# Editing a nanobody against Sulfitobacter pilus assembly protein PilZ

Target, PilZ from Sulfitobacter: MATEHDGTPTPPEVSENATESARLPRTALLGVFGSSAAPSALILLPRGDTQTVSVGDTVAGGRVEAIGDDRVVLSRMGRQQILRLPAG

Starting nanobody, numbered sequentially along the chain: EVQLVESGGGLVQPGGSLTLSCAASGFTFSSSLMAWYRQAPGKKRELVAGVLSNGGTIYMDSVKGRFTISRDNAKNSVYLQMNSLRAEDTAVYYCAAYTYGDYGDILDYWGQGTLVTVSS

Predicted complex (target, then binder):
């Protein structure tokens, strides 16, 4: 009856900005603006340009479904992706 | 190791001017988007201005005509010239960098901030 935990002293910290963005298409949320009734977002695009969007617009091949205080929800080919403001 | 170090904050009267500087190291500065954000007490952090790697600039409406962002790729530095300052510009100002990682993902880096207080 040998029991066994190999005593790993400290698990490494592995999470960074990779949470919901593990397959980011080189797009980032730079800022959210406007009122809660009519929000806008500034998106960094793959070629390094930017685009200001509202709900219903198309950006980076996806439709903007929602803009929250710190995130934008996009839909592309039936899938949702979330762009979050960076935490720093 | 990436570092962004802001400087130039301080106390200034309304209508006055300040220049913020940010010295960067540890990443390819010339290919990065550089930006200034600010956070006032009790408020969320907001984008103020950005400068693209090609030199294009972005400003929030509240600062257009008053603030100018610029970059010096030879010195790995980005600057924010702030003119016609108002009380609502009071905040901690953060330098930020957006760059690409090895897999094409976007990485963001942040400085520790410099305080700007606009008060009579």
């Amino acid at each position: 009856m040998a029991t066994e935990h190999d005593g790993t002293p400290t698990p490494p910290e592995v999470s960074e900005n990779a949470t919901e963005s593990a397959r980011l298409p080189r797009t980032a949320l730079l800022g959210v603006f406007g009122s809660s009734a009519a929000p806008s977002a500034l998106i960094l695009l793959p070629r390094g340009d930017t685009q200001t969007v509202s709900v219903g617009d198309t950006v980076a091949g996806g439709r903007v479904e929602a803009i929250g205080d710190d995130r934008v929800v996009l839909s592309r080919m039936g899938r949702q992706q979330i762009l979050r403001l960076p935490a720093g | 190791e990436v570092q962004l170090v802001e400087s130039g904050g301080g106390l200034v009267q309304p209508g006055g001017s300040l220049t913020l500087s940010c010295a960067a190291s540890g990443f390819t500065f010339s290919s990065s988007l550089m930006a200034w954000y600010r956070q006032a007490p009790g408020k969320k952090r907001e984008l103020v201005a950005g400068v693209l790697s090609n030199g294009g600039t972005i400003y929030m409406d509240s600062v257009k005509g008053r603030f100018t962002i610029s970059r010096d790729n030879a010195k790995n530095s980005v600057y924010l010239q702030m003119n016609s300052l108002r009380a609502e510009d009071t905040a901690v100002y953060y330098c930020a960098a957006y760059t690409y990682g090895d897999y094409g993902d976007i990485l963001d880096y942040w400085g520790q901030g410099t305080l700007v207080t606009v008060s009579s």

All structures here are computed, so every effect on binding is a prediction rather than a measurement.

## Design 1: Y100R and I106N

In comparison to the starting nanobody, the binder carrying Y100R and I106N shows a large loss of predicted affinity. Both positions lie in CDR3, where Y100 rests against target R26 and I106 nestles among target R26, T27, A28 and L44. The variant cannot be placed reliably on the target. Arginine may repel target R26, and asparagine may suit the nonpolar A28 and L44 poorly. The starting nanobody remains the parent sequence, the best design so far and the base for new edits.

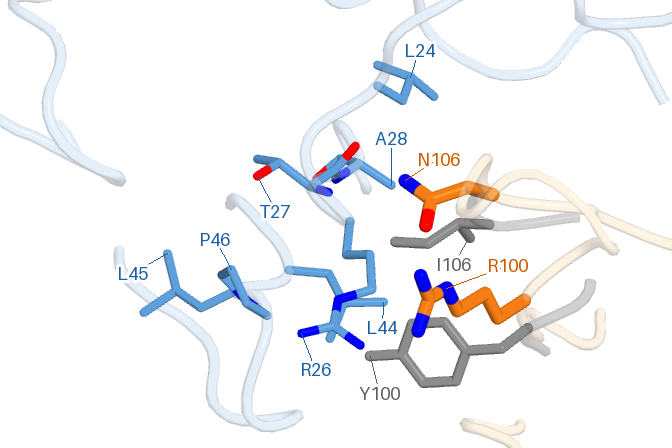
Y100R and I106N laid onto the parent's pose near target R26, T27, A28 and L44, with old side chains gray, new ones orange and target residues blue. Here and below, any dashes link polar atoms that lie close in one sampled model; the text follows the consensus of the predictions, so the two can differ.

## Design 2: L52N and I106N

With L52N and I106N in place, the binder is expected to bind much worse. In the parent, CDR2 residue L52 only grazes target G48 and T50, while I106 is more fully engaged. No dependable complex emerges for the variant. Both edits trade hydrocarbon for an amide, which is costly to bury without hydrogen-bond partners, and that may explain the loss.

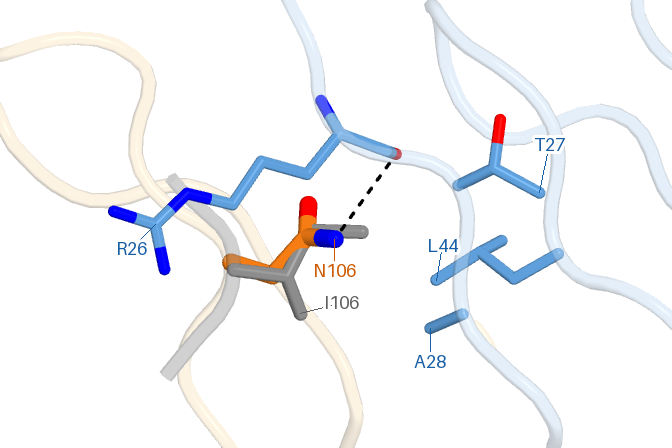
I106N beside target R26, T27, A28 and L44.

## Design 3: I58H and I106K

Introducing I58H and I106K produces far looser predicted binding than the parent sequence shows. I58, in CDR2, originally leans on target T50, and histidine offers a more polar ring in its place. Lysine at 106 would bring a charge close to target A28 and L44. Either could disrupt packing, although the new contacts are uncertain. Neither edit is kept.

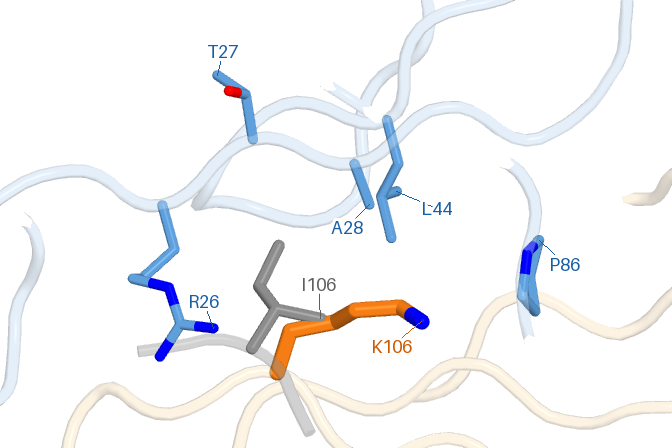
I106K with target R26, T27, A28, L44 and P86.

## Design 4: I106V and D108N

Compared with the parent sequence, the binder carrying I106V and D108N shows a gain in predicted affinity. Valine keeps isoleucine's contacts with target R26, T27, A28 and L44, and CDR3 residue N108 meets target P86 as aspartate does. Elsewhere, framework L47 loses its contact with target F33.

Valine is smaller but still branched and nonpolar, which probably lets it fit the same site. The contacts do not explain the gain, however, and neither edit can take sole credit. Both are carried into the new parent sequence.

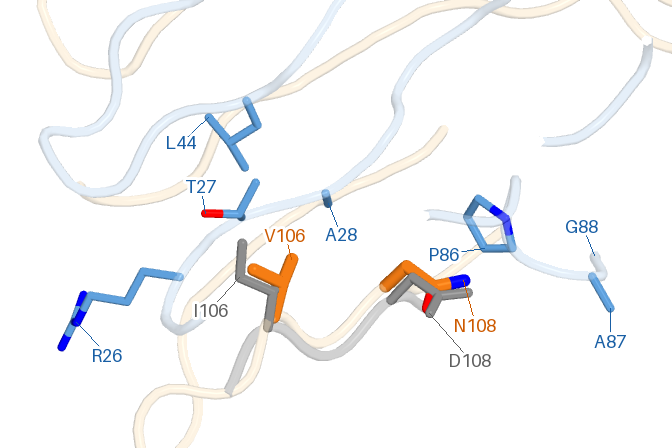
I106V and D108N with target R26, T27, A28, L44 and P86.

## Design 5: D105L and V106H

With D105L and V106H in place, the binder is predicted to bind far worse than its new parent. CDR3 residue D105 only brushes target R23, though leucine would remove any attraction between their charges. Histidine puts a bulkier, polar ring where valine fits against target A28 and L44. Crowding is plausible, but the variant has no trustworthy bound arrangement to confirm it.

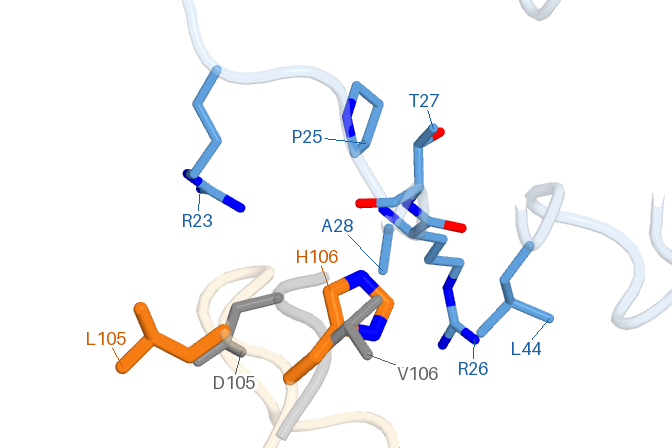
D105L and V106H overlaid on the parent's pose near target R23, R26, A28 and L44.

## Design 6: Y103F and D105P

Y103F and D105P together produce much looser modeled binding, and the parent sequence stands. Both original CDR3 residues make only glancing contact with target R23, and the variant's position on the target is unresolved. Phenylalanine removes a hydroxyl, while proline removes a charge and restricts the backbone. These edits may disturb the loop's shape, which can matter even where direct contact is slight.

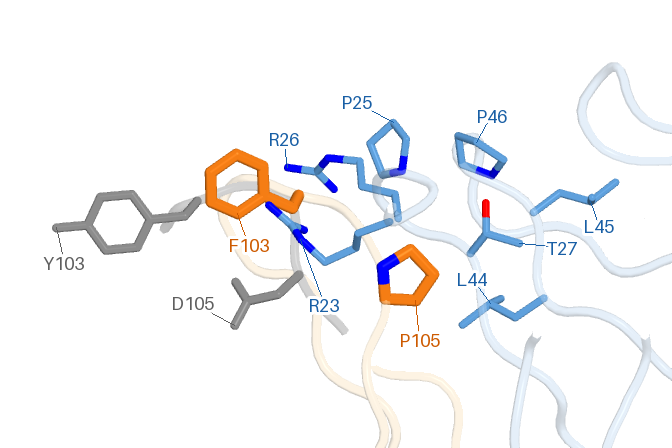
Y103F and D105P superimposed on the parent's pose near target R23, P25 and R26.

## Design 7: L33H and Y100N

Relative to the parent sequence, the binder carrying L33H and Y100N shows a steep drop in predicted affinity. CDR1 residue L33 lightly touches target L30, L44 and T50, and binder Y100 lies against target R26. No reliable placement is found after the edits. Asparagine lacks the broad ring that can support an arginine side chain, and histidine adds polarity near the target's leucines, so both may contribute.

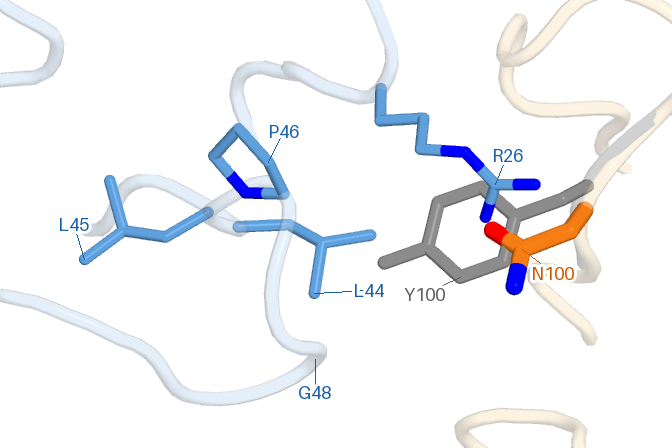
Y100N laid onto the parent's pose near target R26, L44 and P46.

## Design 8: V106D and N108V

With V106D and N108V in place, the binder is expected to hold the target far more weakly. Aspartate would have to shed water to occupy valine's site beside target A28 and L44, a cost that nearby target R26 may not repay. Valine at 108 changes the shape presented to target P86. The new contacts cannot be assigned with confidence, and both edits are dropped.

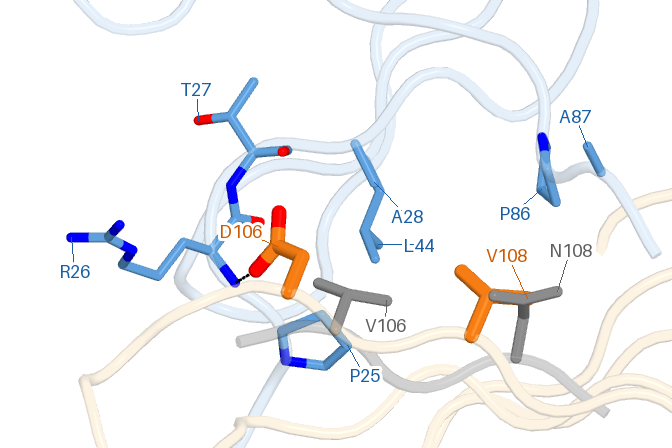
V106D and N108V with target R26, A28, L44 and P86.

## Design 9: L52W and D105N

L52W and D105N produce far looser predicted binding than the parent sequence shows. Binder L52 skims target G48, D49 and T50, where tryptophan's much larger ring may not fit. D105N removes a negative charge near target R23. With no settled pose for the variant, both explanations remain tentative.

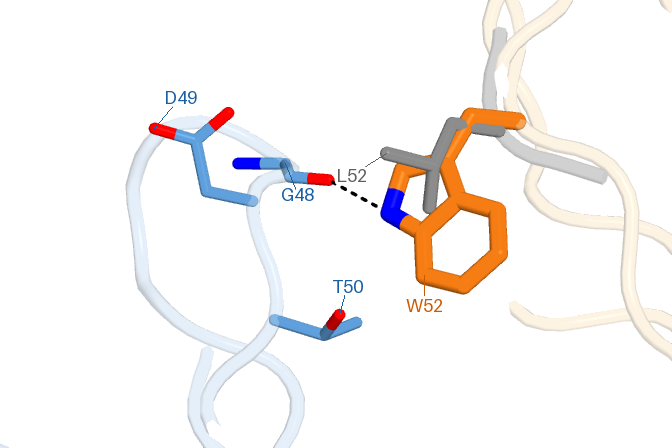
L52W beside target G48, D49 and T50.

## Design 10: I58D and G104H

In comparison to the parent sequence, the binder carrying I58D and G104H shows a loss of predicted affinity. Binder I58 contacts target L42 and T50, whereas aspartate retains only L42. In CDR3, H104 preserves glycine's backbone-to-backbone hydrogen bond with target R26 and adds contact with target P25. Framework L47 also gains contacts with target L30, G31 and L42.

Added contacts do not guarantee improvement. A charge against target L42, or the loss of glycine's flexibility, may outweigh them. The parent is unchanged.

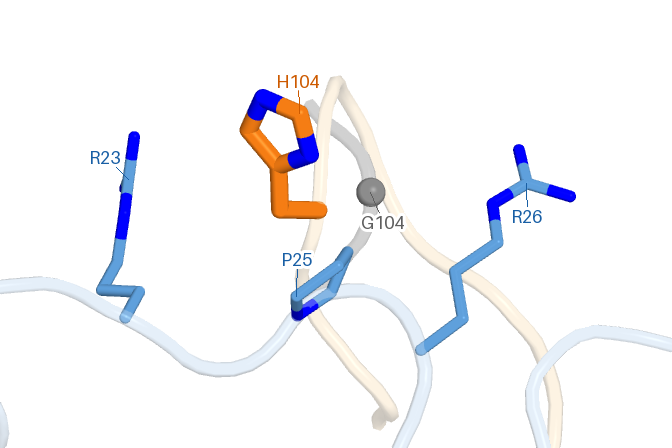
G104H with target R23, P25 and R26.

## Design 11: D105E and N108D

With D105E and N108D in place, the binder is predicted to bind better than the parent sequence. D105 only just reaches target R23, and E105 has no persistent target contact. Position 108 returns to its original aspartate and still rests on target P86.

These contacts offer no clear reason for the gain. The extra negative charge might complement the target's arginines at a distance, but an earlier improvement includes the opposite edit at 108, so charge alone is an incomplete explanation. Both edits join V106 in the new parent sequence.

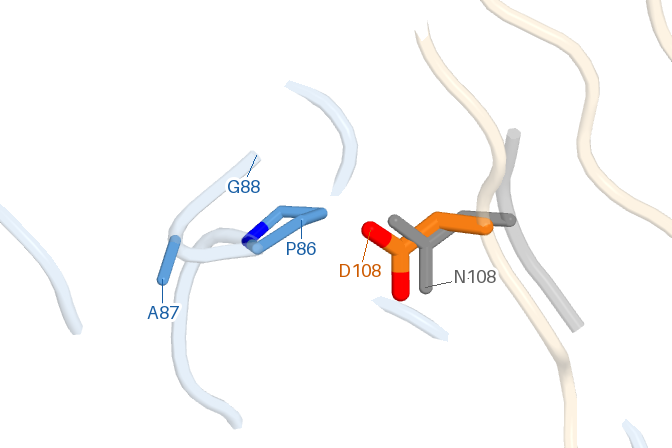
N108D beside target P86, A87 and G88.

## Design 12: L33D and Y100R

Set against the updated parent sequence, L33D and Y100R produce much looser computed binding. Aspartate would put a charge near target L30 and L44, which binder L33 lightly touches. Arginine would replace the ring lying on target R26 with a like charge. Both look like poor chemical matches, although the variant yields no reliable complex to inspect.

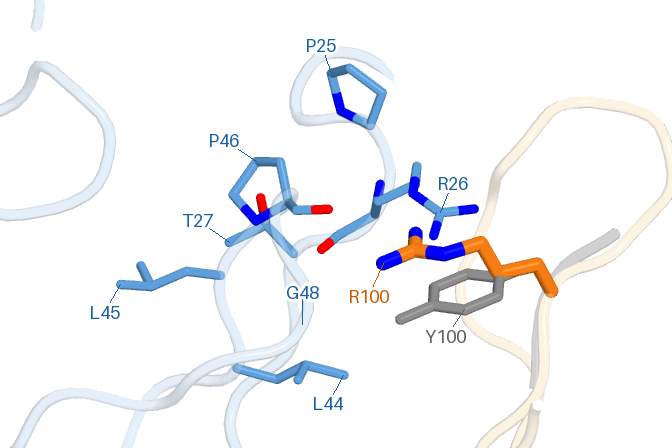
Y100R overlaid on the parent's pose near target P25, R26, T27 and L44.

## Design 13: G104D and V106N

Compared with the parent sequence, the binder carrying G104D and V106N shows a large loss of predicted affinity. In the parent, G104 hydrogen-bonds to the backbone of target R26, next to the patch that V106 covers. The variant's binding mode is uncertain. Aspartate may constrain the loop, and asparagine at 106 again puts a polar group where a nonpolar one appears to be preferred.

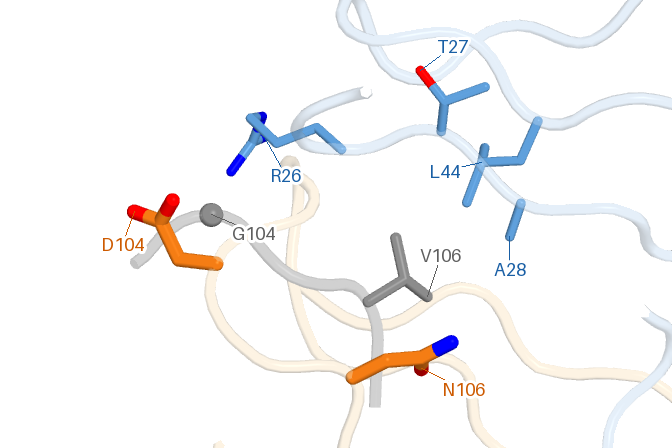
G104D and V106N superimposed on the parent's pose near target R26, T27, A28 and L44.

## Design 14: L52G and G104A

With L52G and G104A in place, the binder is expected to bind far worse. Glycine at 52 gives up leucine's light contacts with target G48, D49 and T50. A104 keeps the backbone hydrogen bond to target R26 and adds contact with target P25, while binder L33 settles against target L30.

Such modest changes do not account for so large a loss. Glycine may loosen CDR2, or alanine may strain CDR3. The parent sequence is retained.

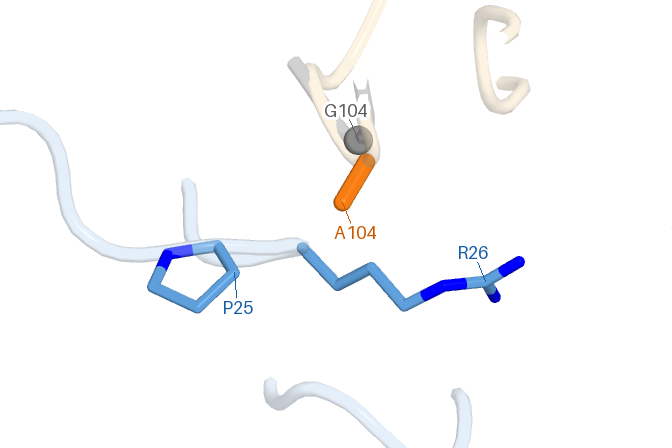
G104A beside target P25 and R26.

## Design 15: L52Y and Y98M

L52Y and Y98M produce much weaker predicted binding than the parent sequence shows. CDR3 residue Y98 spans target L30 and P86, and flexible methionine may not reproduce that flat packing surface. Tyrosine at 52 adds bulk near target G48, D49 and T50. The variant has no convincing pose, and the two effects cannot be separated.

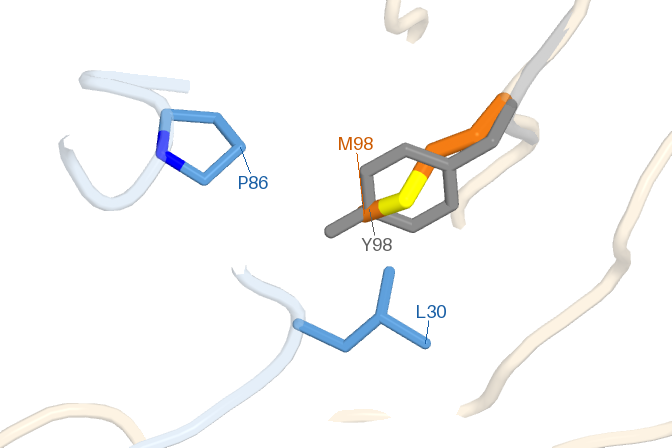
Y98M laid onto the parent's pose near target L30 and P86.

## Design 16: L33Y and Y100E

Relative to the parent sequence, the binder carrying L33Y and Y100E shows a sharp fall in predicted affinity. Glutamate could in principle pair with target R26, but it sacrifices the ring that lies against that residue. Tyrosine at 33 may crowd target L30, L44 and T50. The new contacts are unknown, and neither edit is kept.

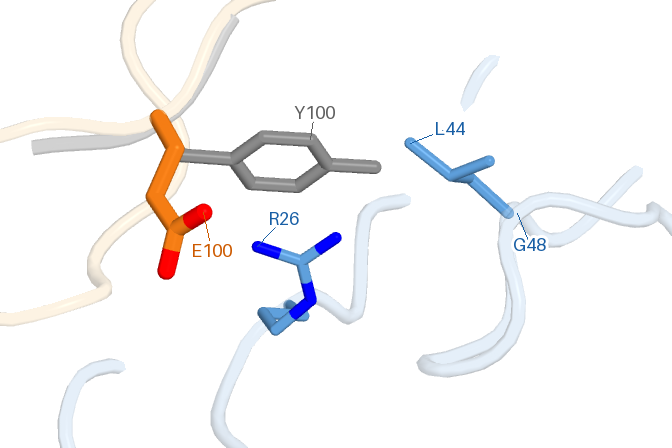
Y100E overlaid on the parent's pose near target R26, L44 and G48.

## The resulting nanobody

The best sequence overall is design 11: EVQLVESGGGLVQPGGSLTLSCAASGFTFSSSLMAWYRQAPGKKRELVAGVLSNGGTIYMDSVKGRFTISRDNAKNSVYLQMNSLRAEDTAVYYCAAYTYGDYGEVLDYWGQGTLVTVSS

It differs from the start by D105E and I106V, since position 108 has reverted to aspartate. It is predicted to bind far better than the starting nanobody, and its interface is modeled with confidence.

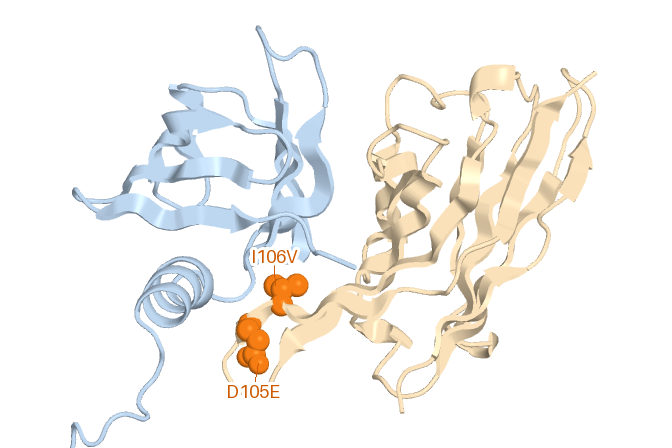
The whole final complex, with the target pale blue, the binder pale orange and the side chains that differ from the start as orange spheres.

## What this target wants from a binder

The predictions favor an interface built around CDR3. Binder Y98 covers target L30 and P86, Y100 lies on target R26, and G104 bonds to that arginine's backbone. Binder V106 sits among target R26, T27, A28 and L44, while D108 meets target P86. From CDR2, I58 contacts target L42 and T50. The framework contributes too: Y37 and R45 hydrogen-bond to the backbones of target L30 and P86, respectively, M60 touches target F33, and W110 rests on target P86 and G88.

Because the edits come in pairs, preferences at single positions are inferences. The predictions most consistently favor a compact, branched, nonpolar side chain at 106, as every design with a polar or charged residue there fares far worse. They also favor keeping tyrosine at 98 and 100, glycine at 104, leucine at 33 and 52, and isoleucine at 58. The best design has acidic residues at 105 and 108, although asparagine is tolerated at 108. The changes to avoid, on these predictions, are charges against nonpolar patches, the loss of aromatic packing, and large shifts in size or backbone freedom, even at positions that hardly touch the target.